# Substitutions in a minibinder against the copper chaperone PCu(A)C

The target was the copper chaperone PCu(A)C from Spiribacter.

Target sequence: MPNRLVVTLLALLMATGMATAKAEITVEGVWSRATAPGLDRGAVYFELENTGRRGDQLIGVSTPRAPRAELHQTIEEGGNSRMVHTPEVRVPAEGEVVFEPGGRHVMLMGLTESLREGETFELTLELEHNGPVTLTVNVLPPTAMGADD

Starting binder sequence: RREEERRRRLRRIRRIAVDLFFLFFGDPDFEFPDVFGPVEEDEIEDEEEFERALERILRRVRSGSGSSDNPPFRDPELERHLLQILLQIYRRV

The two are predicted to dock like this:
Amino acid sequence: MPNRLVVTLLALLMATGMATAKAEITVEGVWSRATAPGLDRGAVYFELENTGRRGDQLIGVSTPRAPRAELHQTIEEGGNSRMVHTPEVRVPAEGEVVFEPGGRHVMLMGLTESLREGETFELTLELEHNGPVTLTVNVLPPTAMGADD
Amino acid sequence: RREEERRRRLRRIRRIAVDLFFLFFGDPDFEFPDVFGPVEEDEIEDEEEFERALERILRRVRSGSGSSDNPPFRDPELERHLLQILLQIYRRV
């Protein structure tokens, strides 16, 4: 029995190390602003890097924190701004996609409770080739302008 | 140059303001008119001028309601909260 415990532990360590050392998708700076009382919408921002040699596609997003979550983009045309639902977002091979204020974001809708400063919650990105990637979102002050605020 | 730095700060704040206005007042299919129009960045030199610009935008949002089938929603507490947030952001930058 001792040999089986050692083999099992080594297999778990090897699998964990291989997964973390070989991840082609990395996501950093994952944040949202604390939301105003009574507001049932929020936005999540992050920087996604693909170090792999094959492009991917962000095809979905979900969180237990809200009943609806969508990929959106703010577009400026002819002196107007509008927010459009972008069901898919291309992730270039050996490149990055940035979700930042005034650009792309994850829109959270139907929040039943405000996002509170200092809270964290899970967000799952669905990638066509790399599969699900689960993030921890840091809820920053209402005045935050970036991940380091 | 100080004027170039001021203009970069205002553009950053403007992009944040657009997102916040959509979060506070937008519908999913809403097309939001230019938050700061073709505003010359040289016209906003202090916090008081910034606040007046925001109040003008809020008036446009209130008067620019979309469909006659859906009367405009107005929530003064949300409007005040948004202004407070944006003024605090202006002070930080």

All structures and binding outcomes here are computer predictions, not measurements.

## Trial 1: R15A and P33R

Basically, R15A with P33R left predicted binding about where it was, so the starting design remained the reference. In helix 1, alanine only grazed target G102, which R15 had rested against. The new loop arginine stayed peripheral, like the proline before it, suggesting that neither original side chain contributed much.

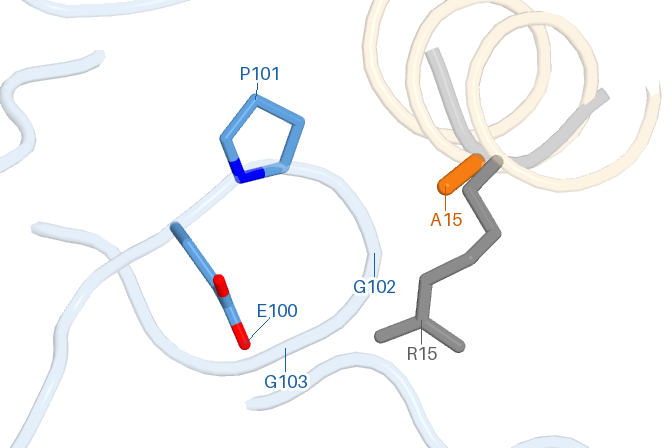
R15A near target E100, P101 and G102, with the old side chain gray, the new one orange and target residues blue. Only one of the repeated predictions is pictured each time, with dashes for its possible hydrogen bonds; the description keeps to bonds found in a majority of the models.

## Trial 2: P28M and E31P

P28M with E31P probably made no difference to modelled binding and was not kept. Binder loop position 28 skimmed target M83 either way. Proline removed the salt bridge between binder E31 and target R82, so that bridge looked dispensable, although a new one from binder R14 to target E76 may have compensated.

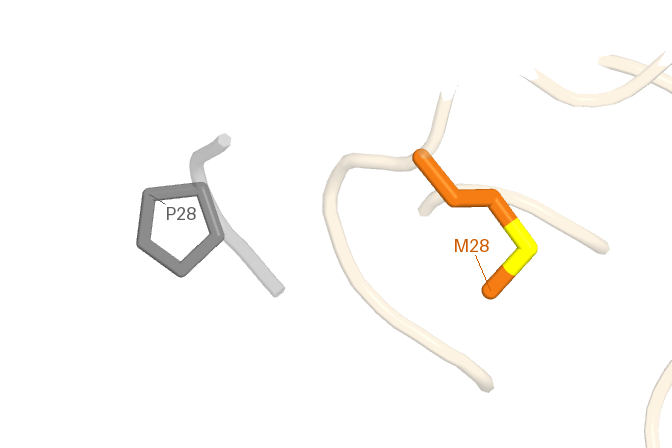
P28M, with the old binder laid onto the new pose and no target residue close enough to draw.

## Trial 3: L23I and I85Y

In simulations of the complex, the L23I, I85Y variant was predicted to bind more favorably than the reference and replaced it. In helix 1, I23 kept the backbone hydrogen bond to target R41 but packed only against A43, whereas leucine had also covered R41, G42 and M107. In helix 3, the larger Y85 retained target P142 and T143 and also reached A36. Binder L78 gained contact with target L39, and binder D19 formed a salt bridge with target R33. The ring's reach could explain the gain, but neither substitution was tested alone.

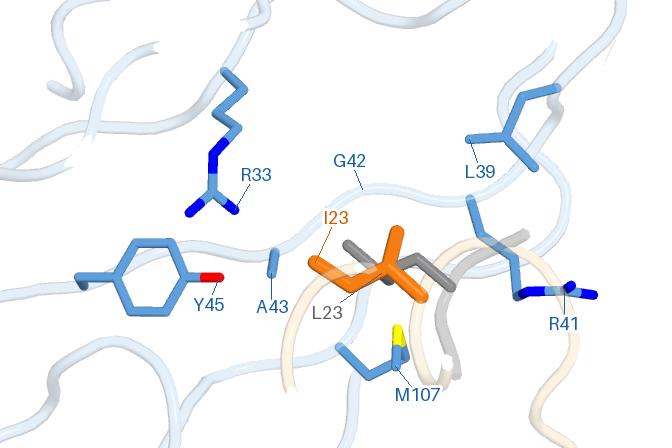
L23I among target R41, G42, A43 and M107.

## Trial 4: F24H and V35F

Basically, F24H with V35F pushed predicted binding sharply downward. F24 in helix 1 had lain against target A36 and L39, with its backbone hydrogen-bonded to R41. Histidine lost A36 and that bond, and the binder shifted. Binder loop position 35 made no lasting contact either way, so the likelier cause was a more polar ring on a hydrophobic patch.

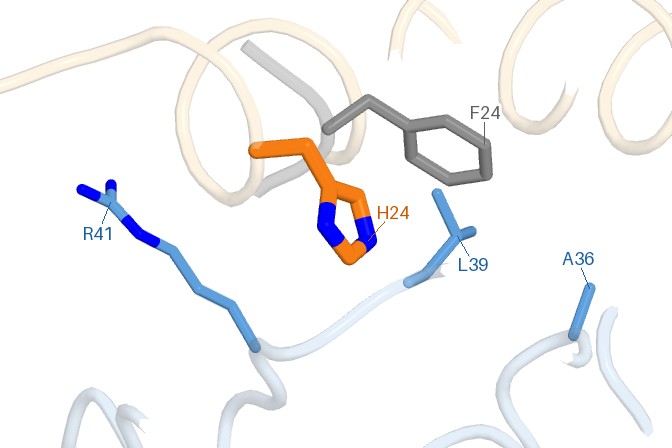
F24H beside target A36, L39 and R41.

## Trial 5: F24H and Q88E

F24H with Q88E probably impaired binding, according to the predictions. Histidine again gave up target A36 and the bond to R41 as the pose moved. In helix 3, glutamate lost the contact Q88 had made with target T143. A second loss involving F24H strengthened the case for phenylalanine.

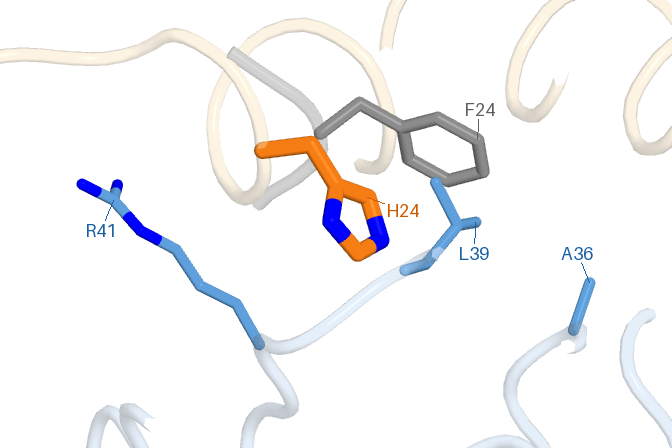
F24H with target A36, L39 and R41.

## Trial 6: R14Y, I16E, F22L and G26D

In simulations, the R14Y, I16E, F22L, G26D variant was predicted to bind far less favorably than the reference. It could not be placed reliably, so its contacts were unknown. Binder R14 and G26 had been marginal, but in helix 1, I16 had met target M145 and F22 had covered target S81, R82 and M83. Charging one hydrophobic contact while shrinking another plausibly did the damage.

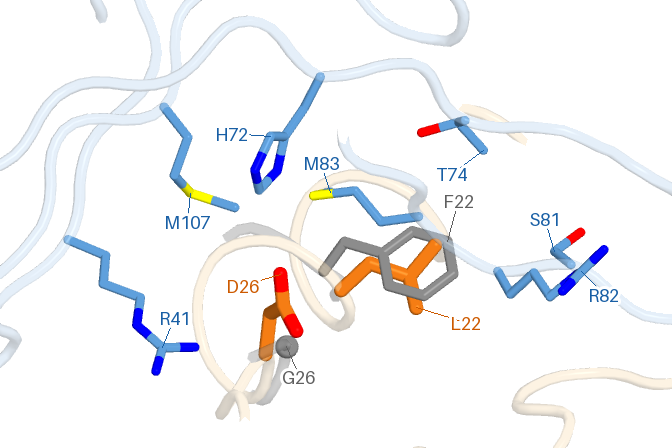
F22L and G26D near target R41, S81, R82 and M83.

## Trial 7: D27N, E31D, H81E and V93I

Basically, D27N, E31D, H81E and V93I together lowered computed binding. The loop changed little: N27 still brushed target M83, and D31 kept the salt bridge to target R82. In helix 3, however, H81E traded target A36 and P37 for G38 and L39, while terminal V93I moved from target M145 to T143. The binder shifted, and its D19 lost a hydrogen bond to target Y45. A carboxylate may have suited the nonpolar surface under H81 poorly.

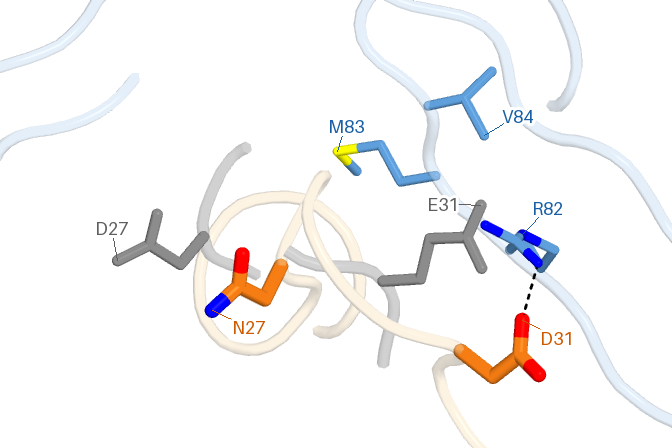
E31D and D27N near target R82, M83 and V84.

## Trial 8: I16M, F24Y, L78E and I89F

I16M, F24Y, L78E and I89F were predicted to impair binding severely. Tyrosine lost target A36 and the backbone bond to R41, and glutamate withdrew from target L39, so added polarity on this patch was a plausible culprit. Binder M16 added target T143, while F89 in helix 3 kept T143 but lost target M145.

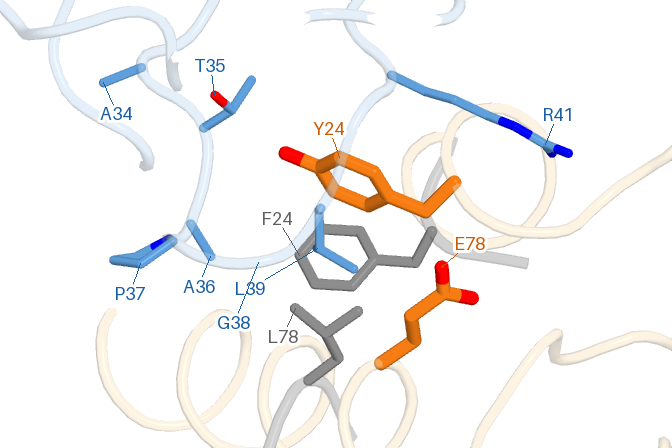
F24Y and L78E around target T35, A36, L39 and R41.

## Trial 9: L78G and R92F

In the simulated complex, the L78G, R92F variant had much less favorable computed binding than the reference. R92 in helix 3 had hydrogen-bonded to target T143, lain against M145 and formed a salt bridge with D149. Phenylalanine, lacking polar groups, simply leaned on T143 in a shifted pose. Glycine gave up the packing against target L39 and may also have loosened the helix.

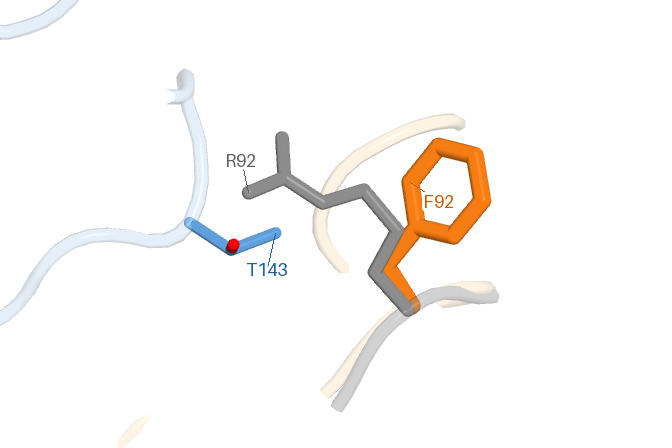
R92F beside target T143, with the old binder laid onto the new pose.

## Trial 10: R12E, F22Y, E31Y and F36Y

Basically, R12E, F22Y, E31Y and F36Y drove predicted binding far downward. Binder Y22 gained a hydrogen bond to target S81 but left R82 and M83, and binder Y31 swapped its salt bridge for a hydrogen bond to target E77. E12 in helix 1 settled against target M145, while loop residue Y36 stayed off the interface. The new bonds apparently could not offset a displacement that separated binder D19 from target Y45 and binder L20 from target R33.

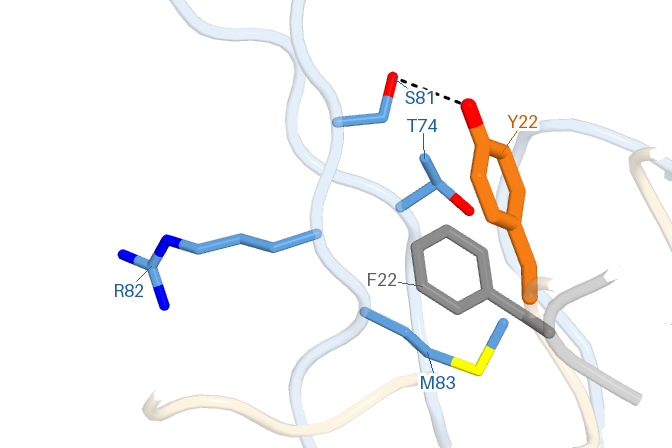
F22Y among target T74, S81, R82 and M83.

## Trial 11: I16L, F24Y, F30H and L78A

I16L, F24Y, F30H and L78A probably weakened binding greatly, as modelled. Binder L16 added target R33 and T143, and loop position 30 remained peripheral. However, binder Y24 again lost target A36 and the R41 bond, alanine scarcely reached target L39, and the pose changed. This pointed to the same patch as trial 8.

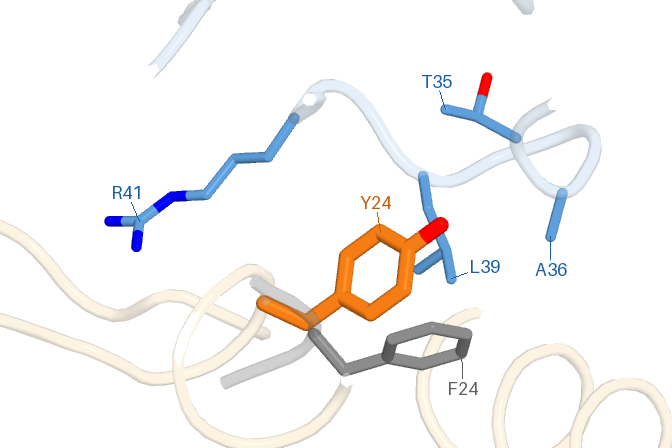
F24Y beside target T35, A36, L39 and R41.

## Trial 12: F22D, G26L, L78F and Q88K

In simulations, the F22D, G26L, L78F, Q88K variant was predicted to bind far less favorably than the reference. The short, charged aspartate abandoned target S81, R82 and M83, and binder L26 took over that surface as the binder moved. Binder F78 kept target L39, but K88 lost target T143. A leucine supplied from the loop seemed a poor stand-in for the ring on helix 1.

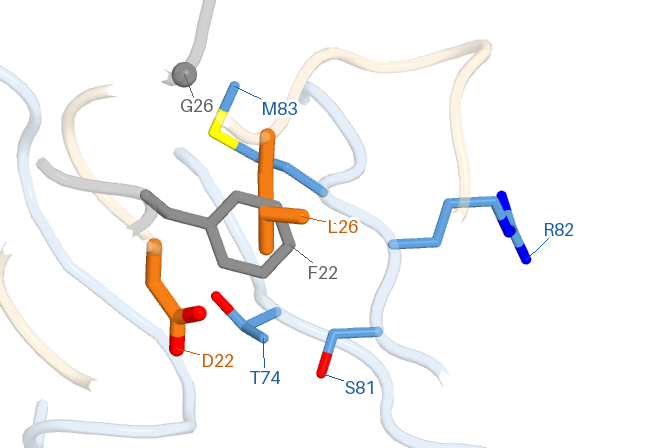
F22D and G26L near target T74, S81, R82 and M83.

## Trial 13: L20V, F22L, F24L and R92H

Basically, L20V, F22L, F24L and R92H pushed expected binding downward. Each smaller side chain covered less of the target: V20 nearly lost R33, L22 kept only S81, L24 kept only L39, and H92 lost the bonds to T143 and D149. The pose shifted, and the cost could not be assigned to any one substitution.

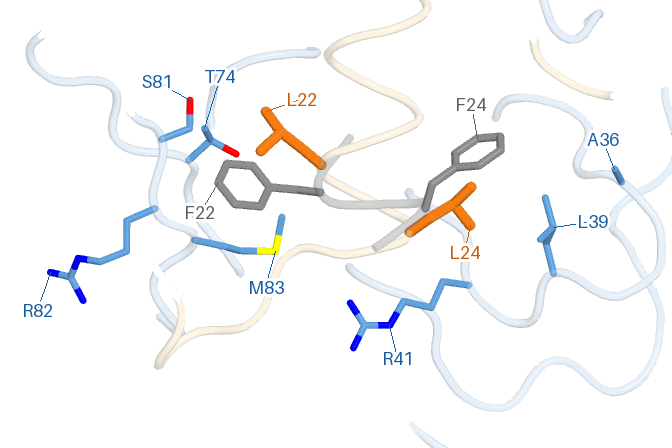
F22L and F24L with target A36, L39, S81 and M83.

## Trial 14: I23E and I89M

I23E with I89M was predicted to impair binding badly. No dependable arrangement of the complex emerged, leaving only the old contacts as a guide. Binder I23 had sat on target A43, and I89 on target T143 and M145. Burying a charge against A43 seemed the likelier problem, since methionine at least remained hydrophobic.

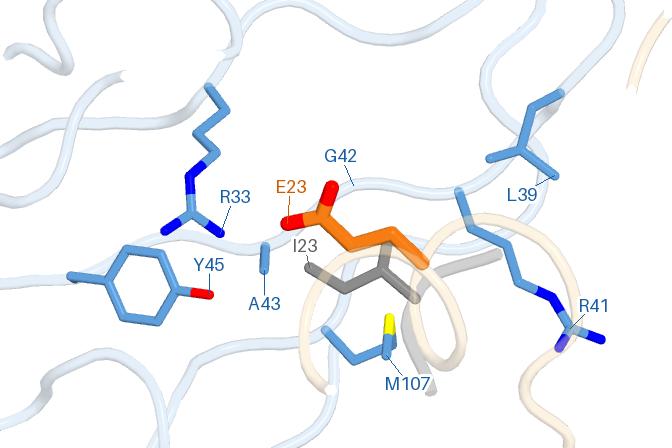
I23E among target R41, A43, Y45 and M107.

## Trial 15: R15A, E31V, D34R and V93A

In simulations of the complex, the R15A, E31V, D34R, V93A variant was predicted to bind more favorably than the reference and became the new one. In the binder loop, V31 gave up the salt bridge but packed against target N80 and R82. R34 lay on target G79 and made a backbone hydrogen bond to N80, both of which aspartate had only skimmed. Binder A15 lost a salt bridge to target E100 and a hydrogen bond to P101, and A93 largely released target M145. A closer loop fit may have outweighed those losses, though no substitution was isolated.

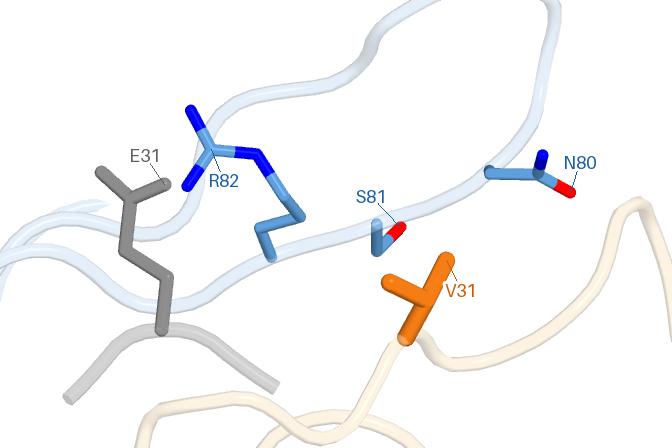
E31V near target N80, S81 and R82, with the old binder laid onto the new pose.

## Trial 16: R14Q, F30L, V31I and I89F

Basically, R14Q, F30L, V31I and I89F sent computed binding steeply downward. Binder positions 14 and 30 contributed little contact before or after, and I31 kept target N80 but lost R82. Binder F89 added target R33, while L20 lost it and I23 lost target A43. The bulky ring may have crowded helix 1, but the contacts did not clearly explain so large a drop.

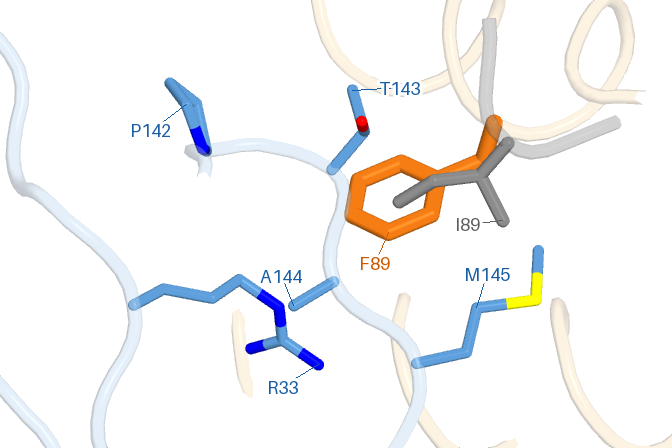
I89F among target R33, T143 and M145.

## The best design and what the target wants

The best design came from trial 15 and carried R15A, L23I, E31V, D34R, I85Y and V93A. It was predicted to bind better than the start, with a confidently modelled interface.

Final sequence: RREEERRRRLRRIRAIAVDLFFIFFGDPDFVFPRVFGPVEEDEIEDEEEFERALERILRRVRSGSGSSDNPPFRDPELERHLLQYLLQIYRRA

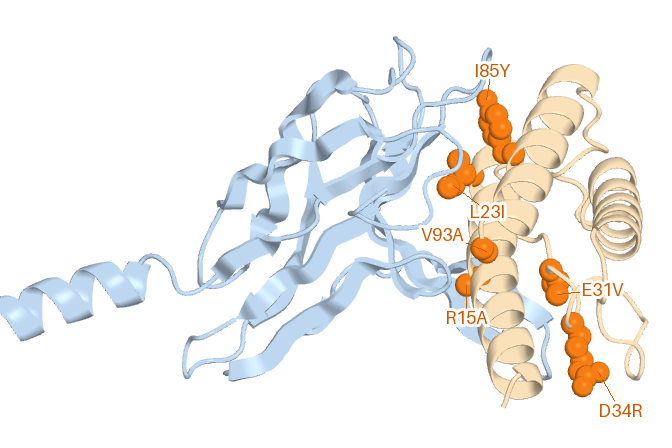
The whole final complex, with the target pale blue, the binder pale orange and side chains that differ from the start as orange spheres.

Because substitutions always came in groups, preferences at single positions remain inferences. On helix 1, the predictions favored hydrophobic side chains: I16 against target P101 and M145, F22 against R82 and M83, I23 against A43 and M107, and F24 against A36 and L39. Binder D19, hydrogen-bonded to target Y45, and L20, resting on target R33, often lost contact in poorer variants.

On helix 3, they favored leucine at 78 for target L39, histidine at 81 for A36 and P37, tyrosine at 85 spanning A36, P142 and T143, glutamine at 88 for T143, isoleucine at 89 for T143 and M145, and arginine at 92 for bonds to T143 and D149. In the loop, packing and backbone hydrogen bonds from binder V31, F32 and R34 along target G79 to R82 seemed to matter more than a salt bridge.

The predictions disfavored designs that put charge at binder positions 16, 22, 23, 78, 81 or 88, made F22 or F24 smaller or more polar, trimmed L78, enlarged I89 to phenylalanine or replaced R92.